# Designing a nanobody against a bacterial SCP2 domain-containing protein

The target is a bacterial SCP2 domain-containing protein, possibly a single domain of it: MALSFPSLEWVEEFKRQINSSEGYKKAGATWTAGPVALIISAKPEIGLNEDWGIWLDLHQGICRDAKRVSFEEAQKAPFCITGGYARWKQVIKKELGPVKGMMQGKLRLKGDLPTIVRYIKASQELVECTTRIETKFLDE

The starting nanobody, numbered sequentially along its chain like the target: EVQLQASGGGLVQAGGSLRLSCAASRSLSSLIWLGWYRQAPGKQRELVASIFEGIIFNYPDSVKGRFAISRDNAENTVYLQMNSLKPEDTAVYYCNTITYGGAQFWGQGTQVTVSS

The two are predicted to dock like this:
């Protein structure tokens, strides 16, 4: 059964996919720079009435926890990436590389971009993990 | 291993221009990231311009429209053209690269001083 993006079920499945990915385990093996937060900006016209934050506690190739957080909590992560629903949908569909999206202003990064570029393979593996989630988008 | 040699700094009056150069010991096409950073006394190092996968980005807003990054692949050299310089632009400027494997290398800094 398809999982709505975003939802608590989608985030839990994302954690499962990350932790079963040999590609992410290898590419993220040296990551110790802290949690990564993702914010989907509110879009009431599709039923997303508040900003929706995803907290990924990534550490050395493992996602130790994945949970919903508020906008304020997400801002406390050393890396926080914010974008509209359509932009995140493009990322999940592999139509927008997340690093390129940040550099083009399609996604907004709070954090050190060159550190993310050093882990470009890990970010690519995280996107691959999202493609393995059977996803229902709110605007379809 | 990538060695980077930054040069072209100096003293310039406000409103003036400088061009910084950064020579790389390796072909620029083997590098996913080419960046210029600056660090003013007592401040954190900040990115001012970059090239990612051949696409040019100028960041942050404080230098937008005034600074331009470019490259010469034949000379393995990255440039930072700095126009309309302000005293706030005074800093040590560093060039930086990242390989496709994620390894990061830094050049030595070059001082830019903008007098009013």
């Amino acid at each position: 059964m398809a999982l709505s993006f975003p939802s608590l079920e989608w985030v839990e499945e994302f954690k499962r996919q990350i932790n079963s990915s040999e590609g992410y385990k290898k590419a993220g093996a040296t990551w110790t720079a802290g949690p990564v937060a993702l914010i989907i900006s509110a879009k009431p016209e599709i039923g997303l009435n508040e900003d929706w934050g995803i907290w990924l506690d990534l550490h050395q190739g493992i996602c130790r926890d994945a949970k919903r957080v508020s906008f304020e909590e997400a801002q406390k992560a050393p890396f926080c990436i914010t974008g509209g629903y359509a932009r995140w949908k493009q990322v999940i569909k592999k139509e927008l590389g997340p690093v390129k999206g940040m550099m083009q202003g399609k996604l907004r990064l709070k954090g050190d971009l060159p550190t993310i570029v050093r882990y470009i393979k890990a970010s690519q593996e995280l996107v691959e993990c999202t493609t393995r989630i059977e996803t229902k988008f709110l605007d379809e | 291993e990538v060695q980077l040699q930054a040069s072209g700094g100096g003293l310039v009056q406000a409103g003036g221009s400088l061009r910084l150069s950064c020579a790389a010991s390796r072909s620029l096409s083997s590098l996913i990231w080419l960046g210029w950073y600056r660090q003013a006394p007592g401040k954190q190092r900040e990115l001012v311009a970059s090239i990612f996968e051949g696409i040019i980005f100028n960041y942050p807003d404080s230098v937008k429209g005034r600074f331009a990054i470019s490259r010469d692949n034949a000379e393995n050299t990255v440039y930072l053209q700095m126009n309309s310089l302000k005293p706030e632009d005074t800093a040590v400027y560093y060039c930086n690269t990242i390989t496709y494997g994620g390894a990061q290398f830094w050049g030595q800094g070059t001082q830019v001083t903008v007098s009013s």

All structures and binding changes here are computed predictions, not laboratory measurements.

## 1. Trp52 in CDR2

Would tryptophan in place of Phe52 be a step backward for this binder? Yes, predicted binding worsens sharply, and the starting design remains the incumbent.

The binder's phenylalanine rests against Val99, Met103 and Val117, a hydrophobic patch on the target's helices. With tryptophan, no reliable pose emerges. The larger double ring may not fit the space that phenylalanine occupies.

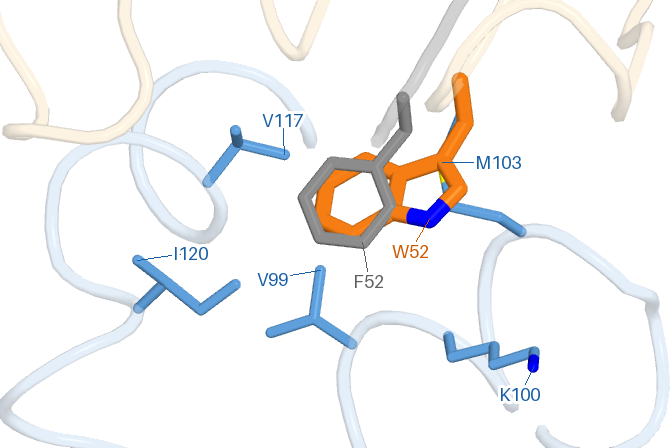
Tryptophan (orange) in place of the binder's Phe52 (gray), with target residues Val99, Lys100, Met103, Val117 and Ile120 in blue. In every panel, a dashed line is a polar contact in that particular model; the text goes by what most predictions agree on, which may be fewer bonds.

## 2. Gly53 in CDR2

Does glycine in place of Glu53 give the target a stronger partner than the incumbent? Yes, a stronger one is predicted, and this design takes over.

The glutamate only grazes target Lys100, and the glycine only grazes target Met103, but the pose shifts. Binder Phe52 gains target Met102 and Leu113, binder Ile32 trades target Ile120 for Met103, and binder Trp33 leaves target Met103 and Val117. Removing a charged side chain may let the loop settle more closely against the hydrophobic patch.

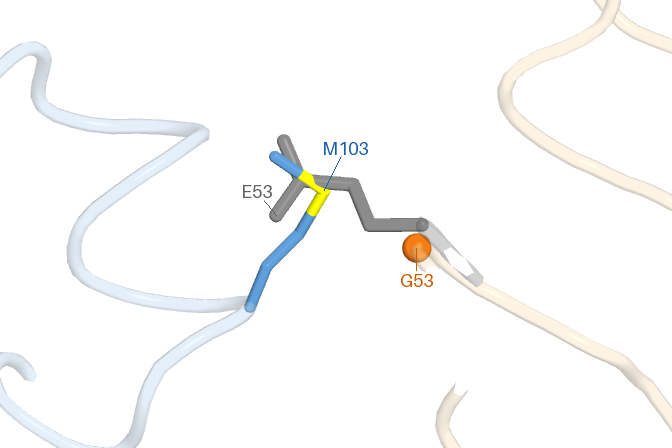
Glycine in place of the binder's Glu53, in an overlay with target Met103.

## 3. Asp98 in CDR3

Judge the design with aspartate in place of Ile98: does binding to the target drop? Yes, it is predicted to drop steeply, so the Gly53 design stays.

The isoleucine lies against target Pro114, Val117 and Arg118. Aspartate might seem a match for the arginine, yet it yields no dependable pose. Putting a charge against proline and valine probably costs more than any pairing could repay.

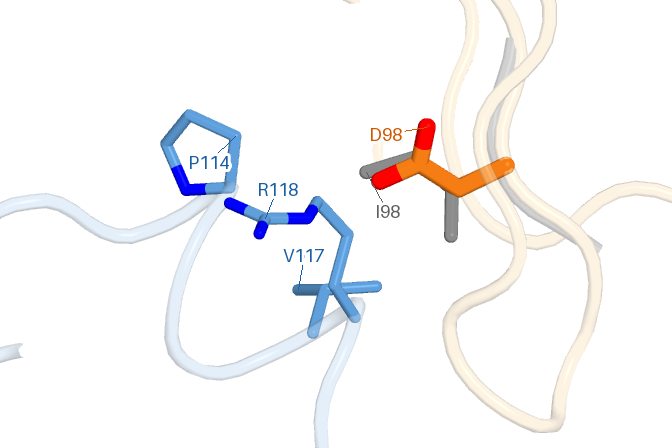
Aspartate in place of the binder's Ile98, in an overlay with target Pro114, Val117 and Arg118.

## 4. Glu104 in CDR3

Would glutamate in place of Gln104 set the binder back? Yes, modelled binding worsens, and the mutation is dropped.

The binder's glutamine leans on target Arg118, and glutamate keeps that contact while adding a salt bridge. Elsewhere, binder Trp33 regains target Val117, but binder Ile98 loses target Pro114. The salt bridge may be too little to offset the disturbed packing.

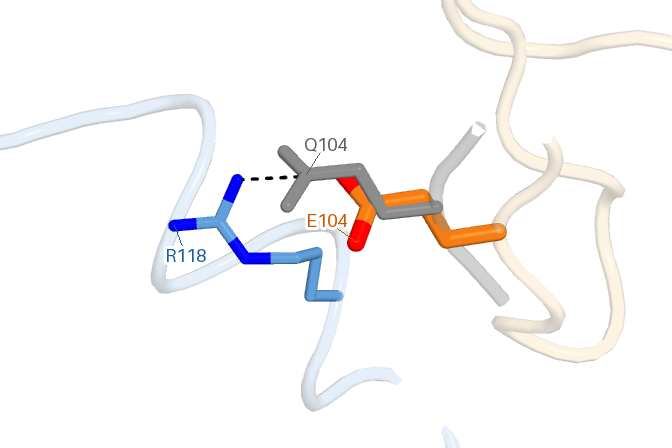
Glutamate in place of the binder's Gln104, with target Arg118.

## 5. Asp56 in CDR2

Could you check whether aspartate in place of Ile56 gives the target a stronger partner? No, the prediction is a roughly equivalent one, and the incumbent stays.

The isoleucine has no consistent contact with the target. Aspartate meets target Lys100 and forms a salt bridge, but in a different pose. The new pairing may simply balance whatever the rearrangement gives up.

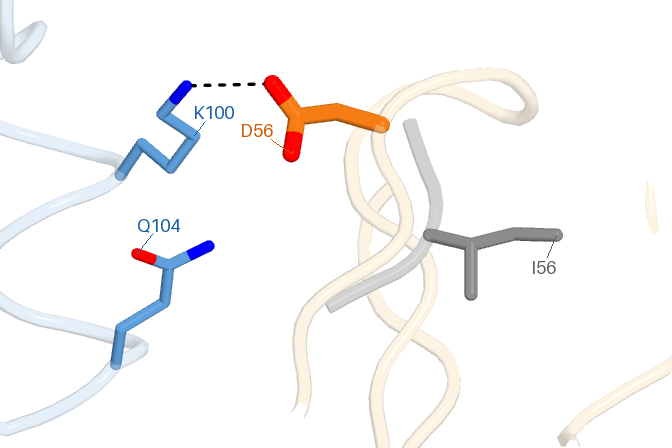
Aspartate in place of the binder's Ile56, in an overlay with target Lys100 and Gln104.

## 6. Val52 in CDR2

Consider valine in place of Phe52: does binding drop? Yes, predicted binding falls a long way, and phenylalanine is kept.

In the incumbent, the ring touches target Val99, Met102, Met103, Leu113 and Val117. Valine leaves the complex without a credible pose. It is hydrophobic too, but probably too short to span this patch.

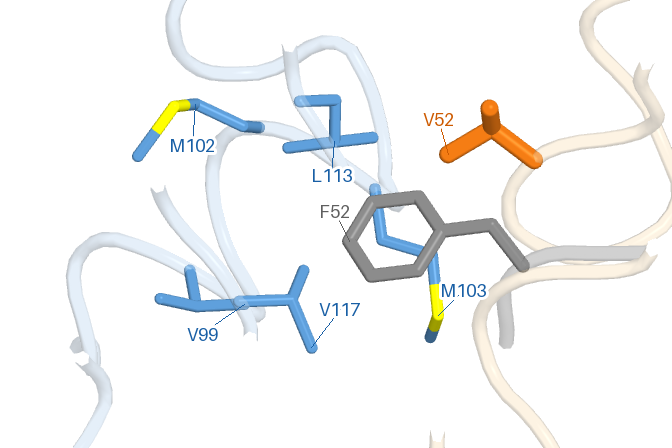
Valine in place of the binder's Phe52, with target Val99, Met102, Met103, Leu113 and Val117.

## 7. Leu52 in CDR2

Would leucine in place of Phe52 be a step backward? Yes, a large one in the prediction, and the incumbent is unchanged.

Leucine reaches farther than valine, yet it also gives no reliable pose where phenylalanine nestles among the target's methionines, valines and leucine. Since larger and smaller replacements all fare badly, the site seems to favor a flat ring of a particular size.

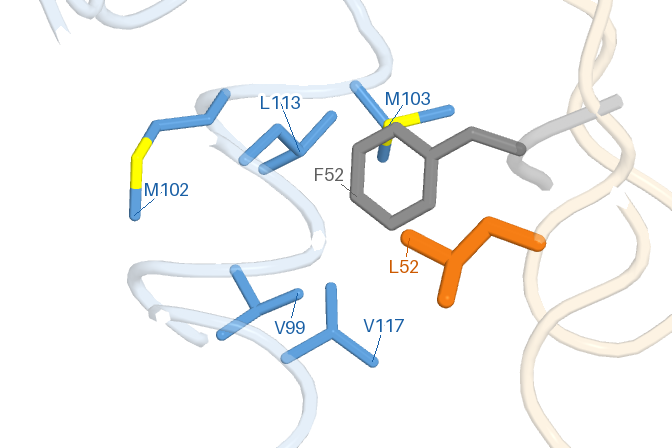
Leucine in place of the binder's Phe52, with target Val99, Met102, Met103, Leu113 and Val117.

## 8. Tyr102 in CDR3

Does tyrosine in place of Gly102 offer the target a stronger partner? Yes, a stronger one is expected, and it becomes the incumbent, retaining Gly53.

The glycine merely brushes target Val117, Arg118 and Ile120. Tyrosine lays its ring against target Met103, Val117 and Ile120, plausibly covering hydrophobic surface that glycine cannot reach.

The pose shifts as well. Binder Trp33 and the framework residue Tyr37 now meet Asp112 in a target loop, with Tyr37 forming a hydrogen bond. Binder Phe52 leaves target Val99, and both it and binder Ile98 leave target Val117.

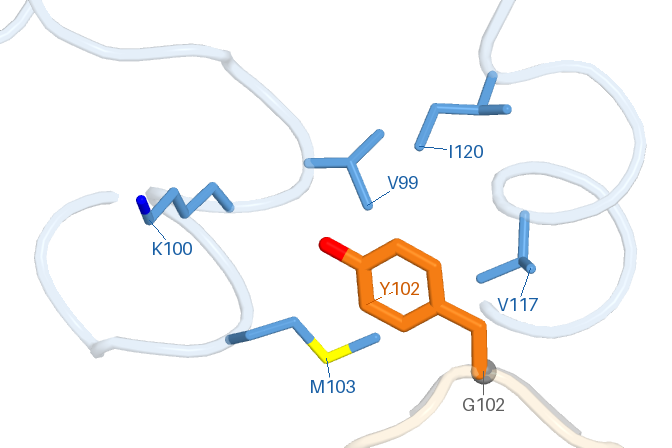
Tyrosine in place of the binder's Gly102, in an overlay with target Val99, Lys100, Met103, Val117 and Ile120.

## 9. His52 in CDR2

Judge histidine in place of Phe52: does binding to the target drop? Yes, computed binding drops heavily, and the mutation is discarded.

The phenylalanine now sits against target Met102, Met103, Leu109 and Leu113, of which histidine keeps only Leu113. Binder Leu47, Ile55 and Phe57 also lose target Asp112, Arg108 and Lys110, respectively. A smaller, more polar ring apparently cannot anchor this part of the interface.

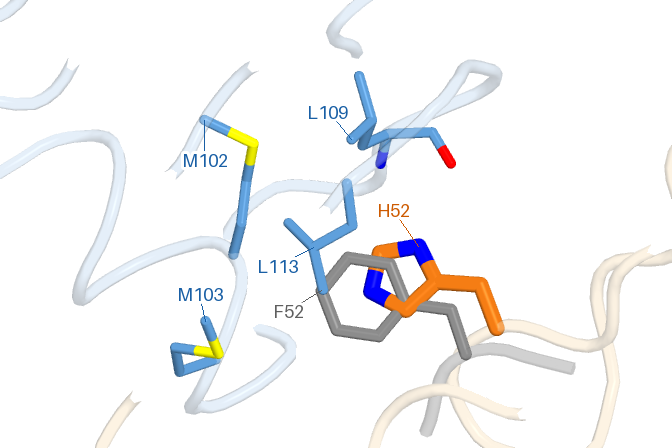
Histidine in place of the binder's Phe52, with target Met102, Met103, Leu109 and Leu113.

## 10. Glu104 alongside Tyr102

Would glutamate in place of Gln104 be a step backward in the current design? Yes, predicted binding worsens greatly, and the incumbent stands.

The binder's glutamine now rests on target Pro114 and hydrogen bonds to its backbone. Glutamate produces no trustworthy pose. Its charged side chain cannot donate that bond and probably sits poorly against a nonpolar ring. The same mutation costs more here than in design 4, perhaps because its surroundings have changed.

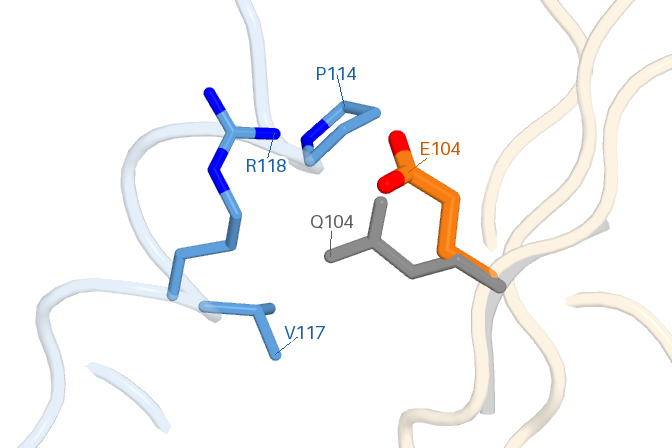
Glutamate in place of the binder's Gln104, in an overlay with target Pro114, Val117 and Arg118.

## 11. Phe32 in CDR1

Can you tell whether phenylalanine in place of Ile32 makes a stronger partner for the target? No, the model predicts a weaker one, so isoleucine stays.

Both side chains touch target Met103, and the contacts do not explain the difference. The ring may add bulk without finding more surface to cover.

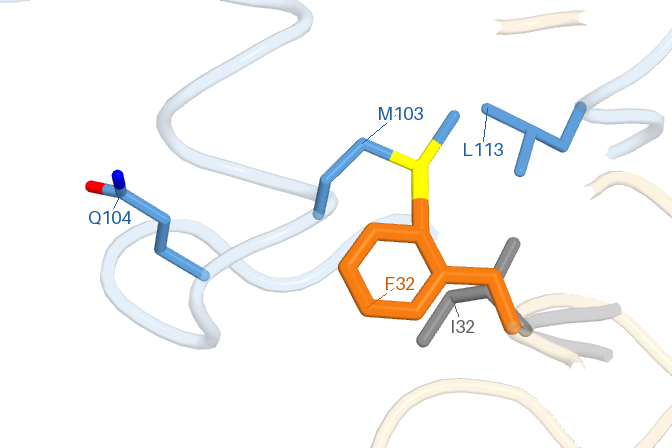
Phenylalanine in place of the binder's Ile32, with target Met103, Gln104 and Leu113.

## 12. Lys58 in CDR2

Take lysine in place of Asn58: does binding drop? Yes, it is expected to drop severely, and the incumbent remains.

The asparagine makes only glancing contact with Lys110, on a target strand that also carries Arg108. With lysine, no convincing pose is found. Repulsion between like charges is a plausible cause.

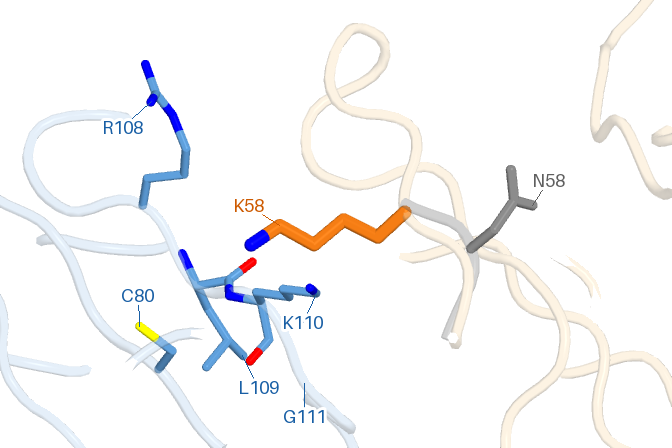
Lysine in place of the binder's Asn58, in an overlay with target Arg108, Leu109, Lys110 and Gly111.

## 13. Gln57 in CDR2

Would glutamine in place of Phe57 set this binder back? Yes, predicted binding worsens, and the mutation is not kept.

The phenylalanine lies against target Lys110, whereas glutamine finds no lasting contact. Binder Ile56 picks up target Arg108, but binder Leu47, Ile55 and Tyr59 lose target Asp112, Arg108 and Lys110, respectively. An aromatic face suits lysine's long side chain and may steady this whole edge.

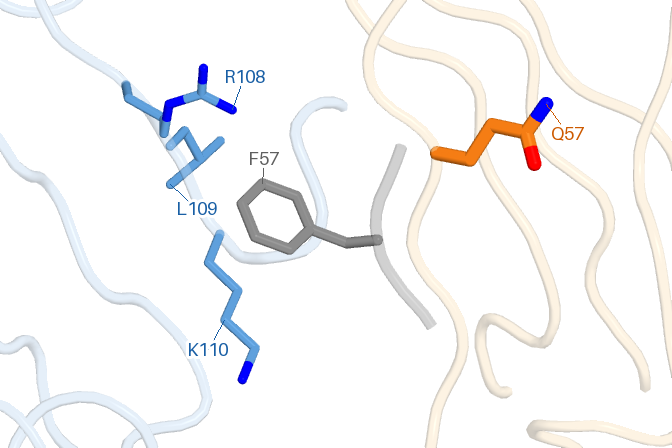
Glutamine in place of the binder's Phe57, with target Arg108, Leu109 and Lys110.

## 14. Gly100 in CDR3

Does glycine in place of Tyr100 give the target a stronger partner than the incumbent? No, a far weaker one is predicted, and tyrosine is retained.

The tyrosine hardly reaches target Met103, yet the glycine design has no reliable pose. So faint a contact does not explain the loss. The tyrosine may help hold CDR3 in shape, while glycine makes the loop more flexible.

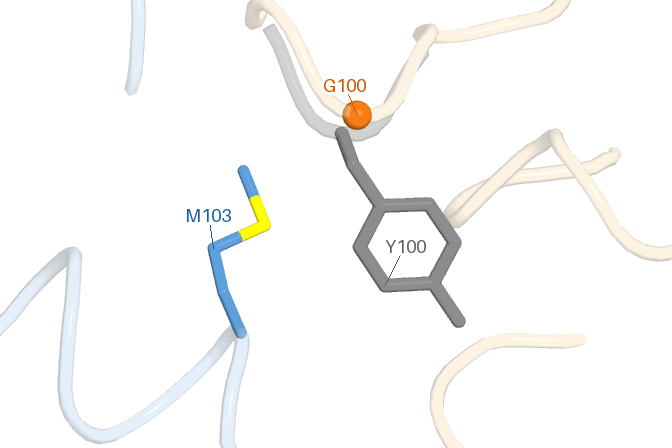
Glycine in place of the binder's Tyr100, in an overlay with target Met103.

## 15. Thr102 in CDR3

Judge threonine in place of Tyr102: does binding drop? Yes, modelled binding plunges, and the incumbent holds.

The tyrosine covers target Met103, Val117 and Ile120. Threonine, in a different pose, instead touches target Arg118 and makes a backbone hydrogen bond to it. Like the original glycine, it is probably too small to cover the hydrophobic patch.

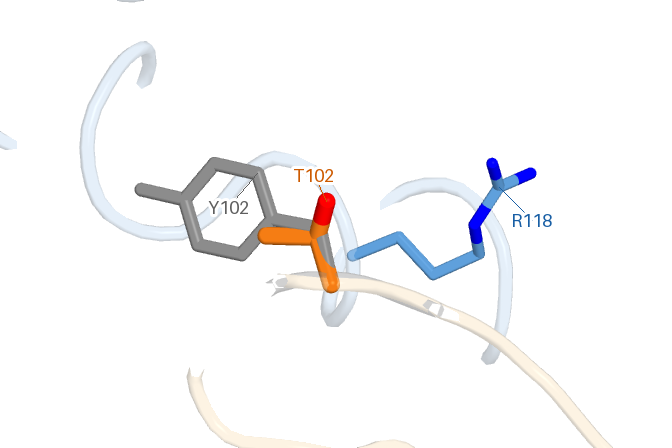
Threonine in place of the binder's Tyr102, in an overlay with target Arg118.

## 16. Ser96 in CDR3

Would serine in place of Asn96 be a step backward? Yes, predicted binding is much worse, and asparagine stays.

The asparagine only skims target Pro114, but serine leaves no dependable pose. The contacts offer little explanation, though asparagine may support the base of the binder's loop.

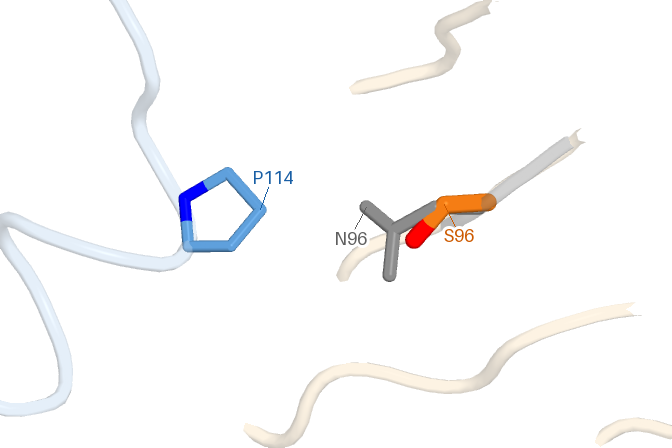
Serine in place of the binder's Asn96, in an overlay with target Pro114.

## 17. Leu104 in CDR3

Could you check whether leucine in place of Gln104 gives the target a stronger partner? Yes, a stronger one is predicted, and it becomes the incumbent.

Leucine gives up the glutamine's hydrogen bond to the backbone of target Pro114 but still rests against that residue. Given glutamate's poor showing here, a nonpolar fit to the proline seems worth more than the polar bond.

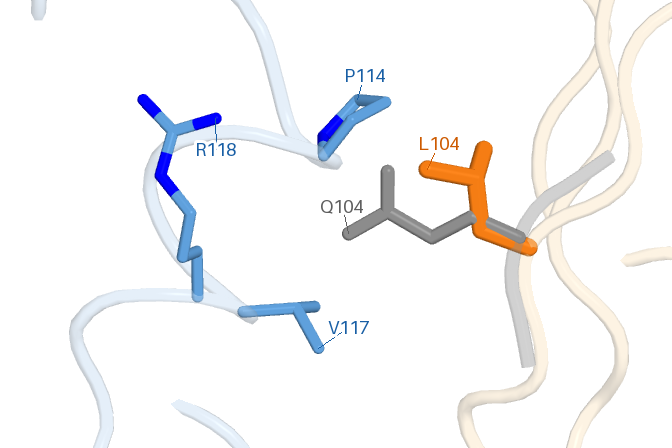
Leucine in place of the binder's Gln104, with target Pro114, Val117 and Arg118.

## What the target wants from a binder

The best design carries Gly53, Tyr102 and Leu104, and is predicted to bind far better than the starting nanobody, with a confidently modelled interface.

Its sequence is: EVQLQASGGGLVQAGGSLRLSCAASRSLSSLIWLGWYRQAPGKQRELVASIFGGIIFNYPDSVKGRFAISRDNAENTVYLQMNSLKPEDTAVYYCNTITYGYALFWGQGTQVTVSS

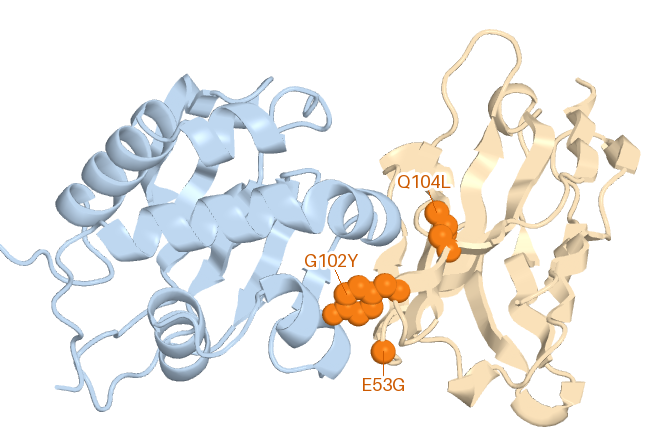
The final complex, with the target in pale blue, the binder in pale orange and the side chains that differ from the start as orange spheres.

Above all, the predictions favor well-fitted hydrophobic side chains against the target's helices. Binder position 52 wants phenylalanine, which meets target Met102, Met103, Leu109 and Leu113. Position 102 suits a large ring, with tyrosine finally covering target Val99, Met103 and Ile120. Binder Ile98 and Leu104 give target Pro114 nonpolar neighbors, binder Ile32 touches target Met103, and glycine is preferred to glutamate at binder position 53.

Along the target's strand and loop, the modelled interface relies largely on aromatic residues. Binder Phe57 and Tyr59 lie against target Lys110, and binder Trp33 spans target Gly111 to Pro114. Binder Tyr37 hydrogen bonds to target Asp112, and binder Tyr59 to the backbone of target Gly111. Of these, only Phe57 is tested by mutation.

The predictions argue against negative charge at binder positions 98 and 104, lysine at 58, extra bulk at 32, and trimming Asn96 or Tyr100 merely because they make little contact. Neither new salt bridge improves predicted binding, so close nonpolar packing looks the better guide for this target.